Designing a helical minibinder against a glycine cleavage system H protein

A surface that mixes exposed hydrophobic side chains with carboxylates and backbone polar groups poses an awkward problem, since a binder must cover the former without leaving the latter stripped of water and unpaired. The site considered here, on the glycine cleavage system H protein from Bdellovibrionales, is of this kind. All structures and binding outcomes below are computed predictions, and none has been measured.

The target sequence is: MSKSLVPDELYYSAHHEWALVDENLVTVGLTGYGLHQLGEVLYLDFPEEGKNVNREGFFLSIESTKMTHDMVSPVRGTIIEVNQALLENPGILNDDPFNQGWIVKIEMDDEKDLASLMRASAYRTLIGVRAERPEPAALEPVAAPKSLGAFADDDEDEDDMDEDDE

The starting design, a 75-residue minibinder, is: YLERQKRIAYEILRLVRQGKLDDATNTLIFYYKVFRETLPKIKDKKEKKHFKDTVLADGRYAINQIDLAEAAAAQ

Predicted structure:
């Protein structure tokens, strides 16, 4: 819905994160464009508050209808707050990415990390180029995990399944 | 707890094999809803971690299977 919205007051990363900076407090979320690529968000595997993160360091996994996405931090610092509302209702990310859909708050160690981020005009250019060449979906097969390894043994052919036929 | 999640995961995979991809996606959404509601009820740290790790691995597989089937234009 708000896929192309790029508020002017934010910083942006090439990973489709937005960052609201208030002195050393950095509030981080995902842009509407990034969320459109993910689809409907199903679960966020939050880190513990107090975790130290490096710039570009992994800190959070997001499960969505289309993929698993690993978030990296836009700045070095300490995660001081996670958005608890997303634990119960991750769809807030899709519905309101720039306001209620904030993900973490980081106390930034070094404001020089902001020099690696974009402002709105550069980010608009980035997503305009990507719209011409959309990123391919994750099409590679994934091996069945052990918990599902008995699927073929436990799930006979479709003729034994009550719902088959149509 | 794990058995319920496993049964839902099997249902997703069954729906994918039948080409019912919208139903598979709706069942995937339900899978994660149940997961989010169940995880906080588990108090033992080892049990909670095992449950979380297993459910997330199964969920990622289901996501991948739906995505592959959609790319093949099976709808």
């Amino acid at each position: 819905m708000s896929k192309s919205l790029v508020p002017d007051e934010l910083y942006y990363s090439a990973h489709h994160e937005w960052a609201l900076v208030d002195e050393n407090l950095v509030t981080v979320g995902l842009t509407g464009y990034g969320l459109h690529q993910l689809g409907e968000v199903l679960y966020l595997d939050f880190p513990e508050e107090g975790k130290n993160v490096n710039r570009e360091g992994f800190f959070l996994s997001i499960e969505s209808t289309k993929m698993t996405h690993d978030m990296v931090s836009p700045v070095r610092g300490t995660i001081i707050e996670v958005n608890q509302a997303l634990l119960e209702n991750p769809g807030i990310l899709n519905d309101d990415p720039f306001n209620q859909g904030w993900i973490v708050k980081i106390e930034m160690d070094d404001e020089k990390d902001l020099a690696s981020l974009m402002r709105a005009s550069a980010y608009r250019t980035l997503i305009g180029v990507r719209a011409e060449r959309p990123e391919p979906a994750a099409l590679e097969p994934v091996a069945a995990p052990k918990s599902l390894g008995a699927f073929a043994d436990d799930d006979e052919d479709e003729d034994d399944m009550d719902e088959d036929d149509e | 707890y794990l058995e319920r999640q496993k049964r839902i995961a099997y249902e997703i995979l069954r729906l994918v094999r039948q080409g019912k991809l919208d139903d598979a996606t709706n069942t995937l959404i339900f899978y994660y809803k149940v997961f989010r509601e169940t995880l906080p009820k588990i108090k033992d740290k080892k049990e909670k971690k095992h449950f979380k790790d297993t459910v997330l691995a199964d969920g990622r597989y289901a996501i991948n299977q739906i995505d592959l089937a959609e790319a093949a234009a099976a709808q």

Each step makes substitutions in the working design, the best binder so far, and is judged against it.

The first step is R36K. In helix 2 of the binder, R36 hydrogen-bonds to the backbone of target L42 and rests against target Y43 and P90. For this variant, predicted affinity falls sharply. No reliable complex emerges, which suggests that positive charge alone cannot replace the reach and hydrogen-bonding geometry of arginine.

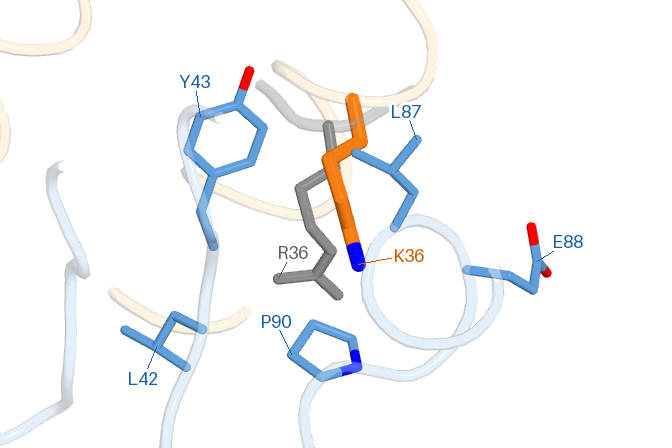
R36K beside target L42, Y43 and P90, with the old side chain gray, the new one orange and target residues blue. Throughout, dashed lines are the polar contacts of just the one model drawn; the text follows the consensus of the predictions, so the two can differ.

Y10R replaces a helix 1 tyrosine that lies against target L148 and F151. In this variant, the modelled association is about as strong as in the working design, and the change is not kept. The arginine retains F151 but loses L148, while binder A57 gains target P145. The ring appears dispensable.

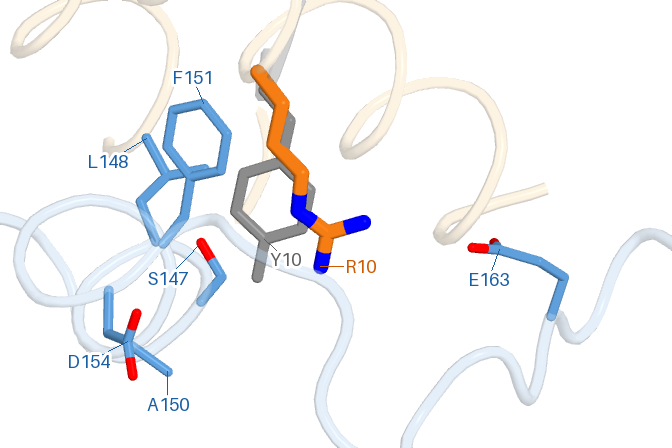
Y10R near target L148, F151 and D154.

The next step combines A9V, R36L and K52S. Besides the R36 contacts, these involve helix 1 packing between A9 and target L148, and a helix 3 salt bridge between K52 and target D45. The prediction is a steep decline in affinity. The binder cannot be placed with confidence, perhaps because two polar links disappear together, although the three effects cannot be separated.

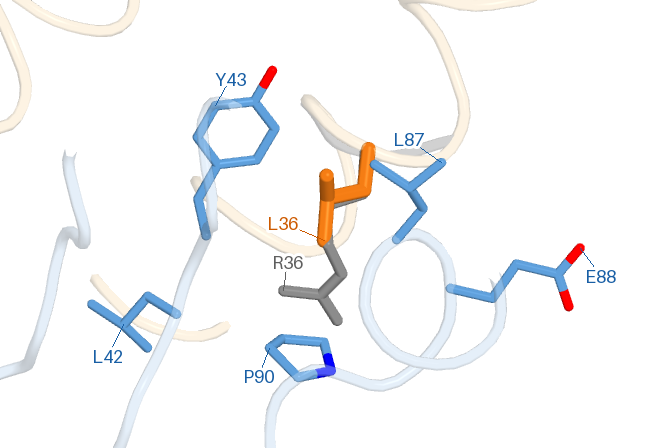
R36L overlaid on the earlier pose, near target L42, Y43 and P90.

L28I, K52I and D58S alter, respectively, a helix 2 contact with target L42, the bridge to target D45, and a helix 3 residue that hydrogen-bonds to target S147 and touches L148. The computed interaction suffers greatly. With no dependable structure, no single substitution can be blamed.

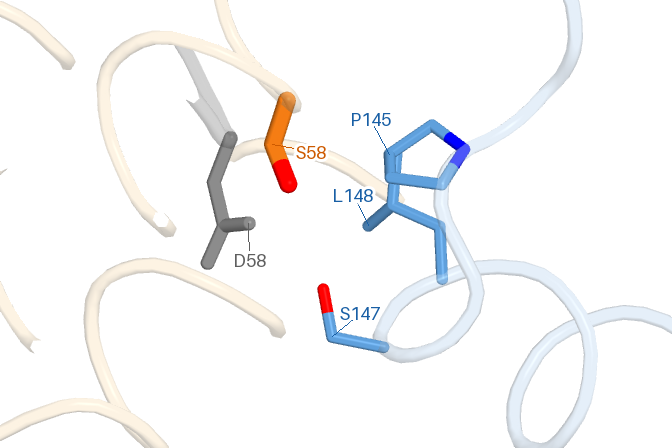
D58S beside target P145, S147 and L148.

Y32V, D58F and D67L follow. Binder Y32, in helix 2, covers target L42, Y43 and E63, while D58 meets target S147 and L148, and D67 in helix 3 grazes target K66 and A137 to L139. Together they produce much looser predicted binding. No credible arrangement is found, and loss of the broad ring at position 32 is one possible cause.

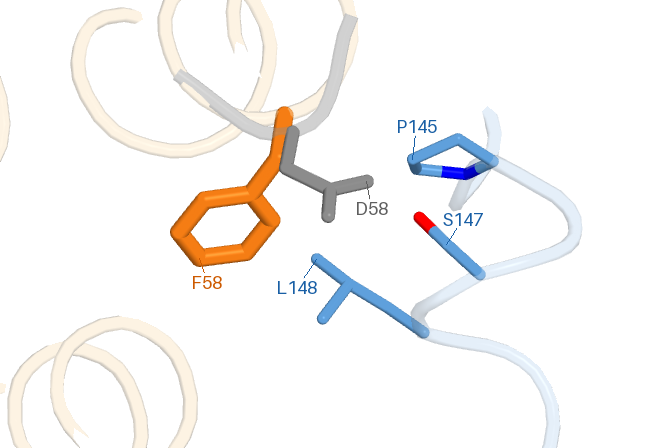
D58F overlaid on the earlier pose, near target P145, S147 and L148.

Y32F removes only the hydroxyl from the ring covering target L42, Y43 and E63. The target is expected to find this variant an essentially unchanged partner, so tyrosine stays. Phenylalanine keeps the same neighbours, implying that the hydroxyl adds little. New contacts elsewhere, including a hydrogen bond from binder R60 to target S61, bring no evident gain.

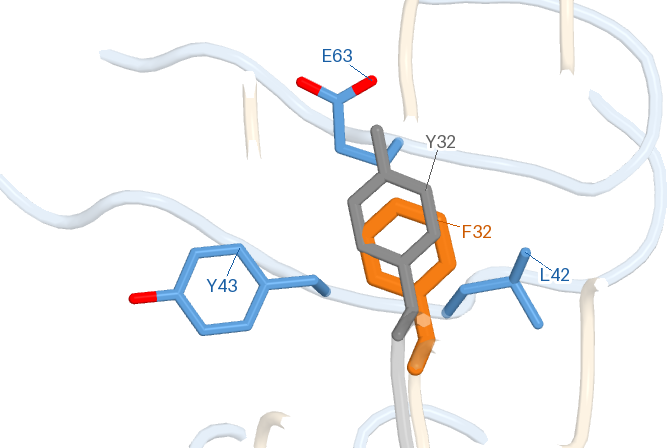
Y32F against target L42, Y43 and E63.

Y32T puts a small, branched, polar residue over that same patch. Predicted affinity drops far below that of the working design. The complex is no longer well defined, and the contrast with phenylalanine suggests that the aromatic surface is what matters.

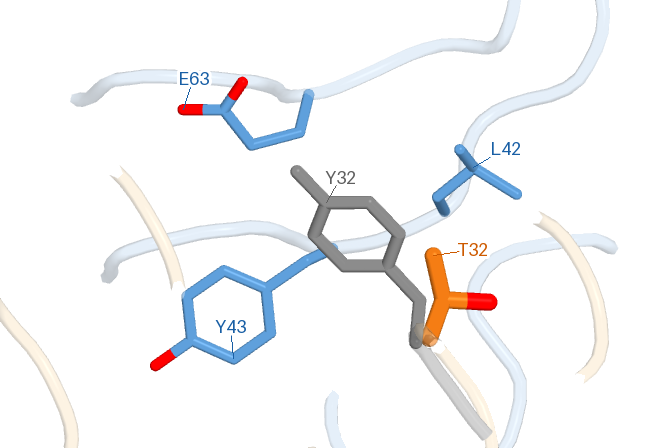
Y32T overlaid on the earlier pose, near target L42, Y43 and E63.

L13I, R17E and L39T change two helix 1 residues that lean on target F151 and a helix 2 residue that brushes target Y43. The modelled association is much weaker. None of the new side chains holds a steady contact, the binder shifts, and its L68 loses target L139. Lost packing and added negative charge near an acidic target may both contribute.

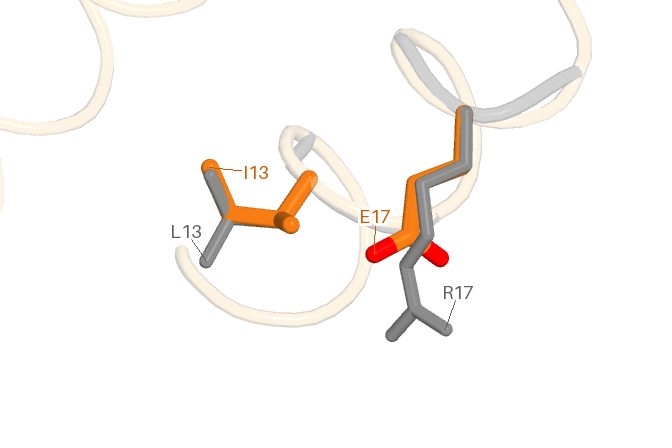
R17E and L13I, with the old binder overlaid on the new pose and no target residue near enough to draw.

I63R replaces a helix 3 isoleucine that sits against target K66 and M67. The prediction is a large improvement in affinity, and this variant becomes the working design. The arginine keeps those contacts, adds target T65, forms a salt bridge with target E63, and hydrogen-bonds to target T68 and the backbone of S64 and M67. Its aliphatic stem probably does the work of isoleucine while its guanidinium satisfies the surrounding polar groups. Binder I29, A57 and D67 also gain packing, though R60 leaves target T68.

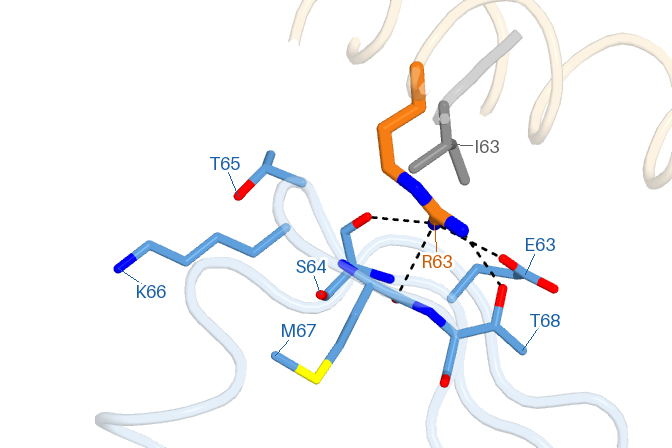
I63R among target residues E63 to T68.

R7K, R14H and Y32R are tried on this new background. In helix 1, R7 has no stable partner and R14 only skims target F151, whereas Y32 covers target L42, Y43 and E63. The computed interaction suffers severely. There is no trustworthy structure, a result consistent with the need for a ring at position 32, though it does not isolate that change.

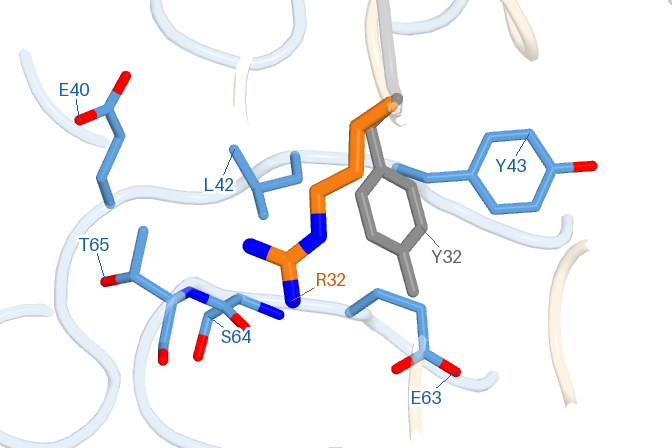
Y32R overlaid on the earlier pose, near target L42, Y43 and E63.

R36L, now alone, replaces the arginine bonded to the backbone of target L42. It produces looser predicted binding. Leucine still touches target Y43 and P90 but cannot make the hydrogen bond, and binder R17 loses one to the backbone of target D154. Taken with the lysine result, this suggests that neither packing nor charge suffices at position 36.

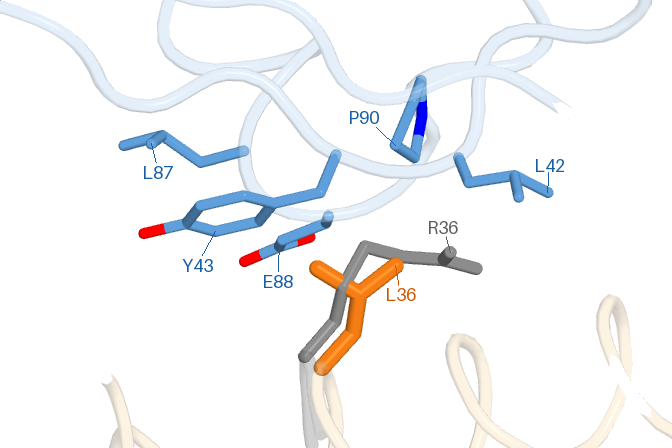
R36L beside target L42, Y43 and P90.

F35Y adds a hydroxyl to a helix 2 ring resting on target Y43. The target is expected to find this variant a looser partner. The tyrosine keeps that contact and gains a hydrogen bond to Y43, but binder L56 loses target E63, and R17 its bond to the target D154 backbone. Accommodating the hydroxyl may disturb the wider fit.

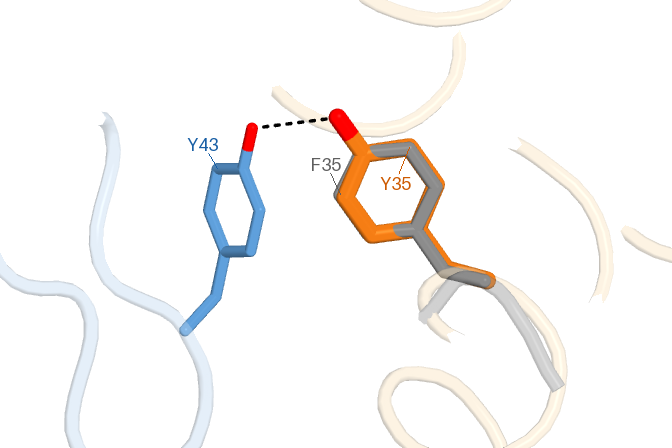
F35Y against target Y43.

K6L, L56Y and L68M come next. Binder K6, in helix 1, grazes target S147 and L148, while in helix 3 L56 meets target Y43 and E63, and L68 meets target L139 and P141. Predicted affinity falls steeply. No reliable placement remains. Crowding by tyrosine at position 56 is plausible, but it is not tested alone.

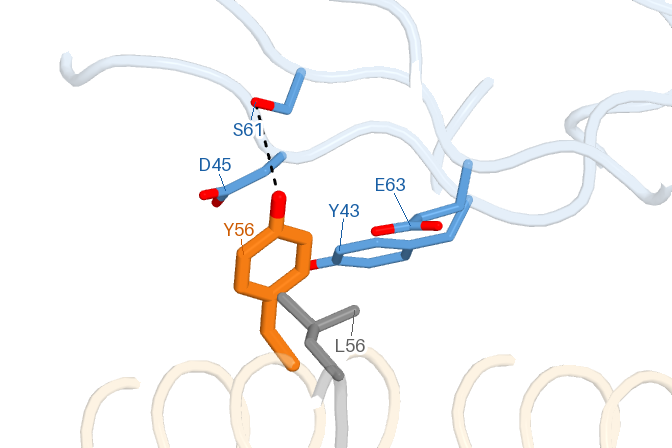
L56Y near target Y43, D45 and E63.

K52G, R63P and L68F affect the bridge to target D45, the network around target E63 to T68, and the contact with target L139 and P141. The modelled association is far weaker. The complex is unresolved, and a likely reason is that glycine and proline remove polar links while also destabilizing helix 3.

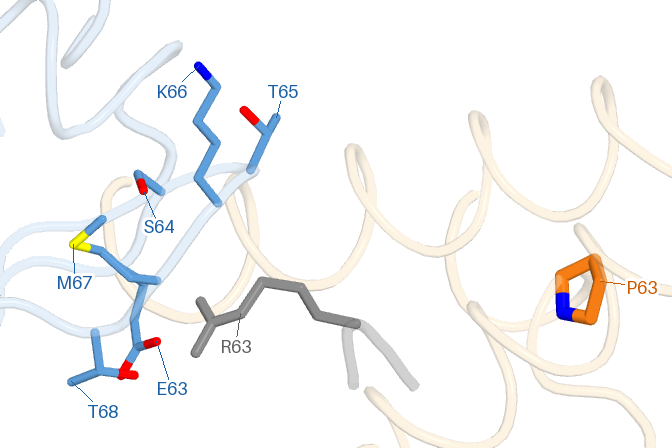
R63P overlaid on the earlier pose, near target residues E63 to T68.

K6R, Y10R and D67L change residues that respectively graze target S147 and L148, lie against target L148 and F151, and touch target L139. The prediction is an improvement in affinity, and all three enter the working design. L67 packs against target K66 and L139, whereas R6 has no steady partner and R10 only brushes target E158. Binder R17 and I29 lose their contacts with target F151 and T65, respectively. Leucine may suit its neighbours' nonpolar surfaces better than aspartate, and greater net positive charge may suit the acidic target, but no one substitution can be credited.

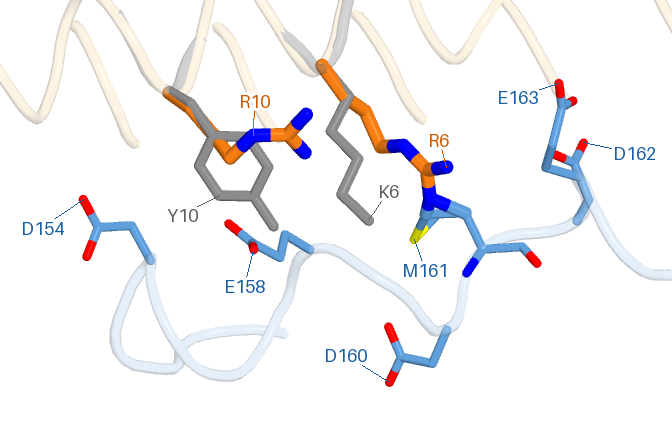
Y10R and K6R near target D154, E158 and E163, with the old binder overlaid on the new pose.

N64Q lengthens a helix 3 amide that now rests on target V142. It produces roughly equivalent predicted binding and is not adopted. Glutamine keeps V142 and hydrogen-bonds to the backbone of target E140. Elsewhere, target E156 pairs with binder R10 but also approaches binder E3, so attraction and repulsion may offset each other.

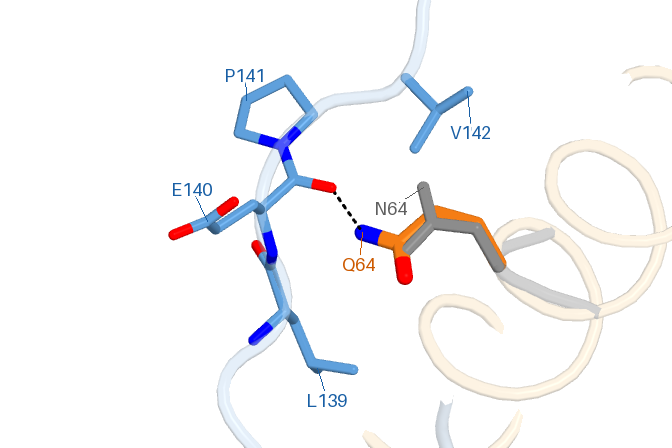
N64Q beside target E140, P141 and V142, with the old binder overlaid on the new pose.

The best design overall carries K6R, Y10R, I63R and D67L. Its interface is confidently modelled, and it is predicted to bind far better than the starting design.

Its sequence is: YLERQRRIAREILRLVRQGKLDDATNTLIFYYKVFRETLPKIKDKKEKKHFKDTVLADGRYARNQILLAEAAAAQ

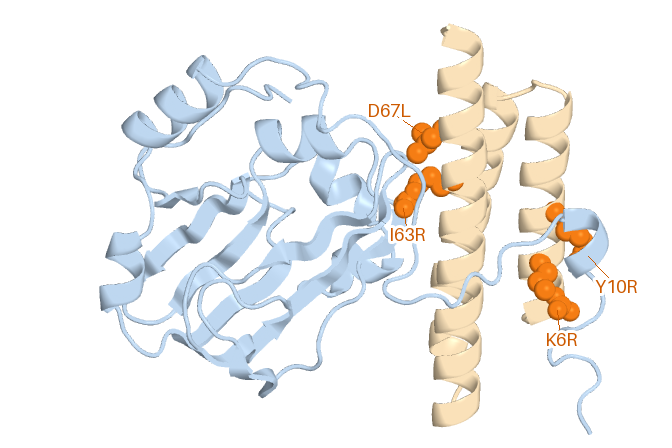
The final complex, with the target pale blue, the binder pale orange and side chains that differ from the start as orange spheres.

The predictions favor a binder that engages this target through helices 2 and 3. Around target L42 and Y43, they favor an aromatic ring at binder position 32, phenylalanine over tyrosine at 35, and arginine at 36 to reach the backbone, with L28, I29 and L56 supplying nonpolar packing. The clearest gain comes from arginine at binder position 63, which pairs with target E63 and the adjoining backbone. Binder R17, K52 and R60 form further salt bridges, and L67 and L68 cover target L139 and P141, although their individual worth is untested. The predictions argue against a small polar residue at position 32, lysine or leucine at 36, and combined changes that strip several established contacts or put helix breakers in helix 3.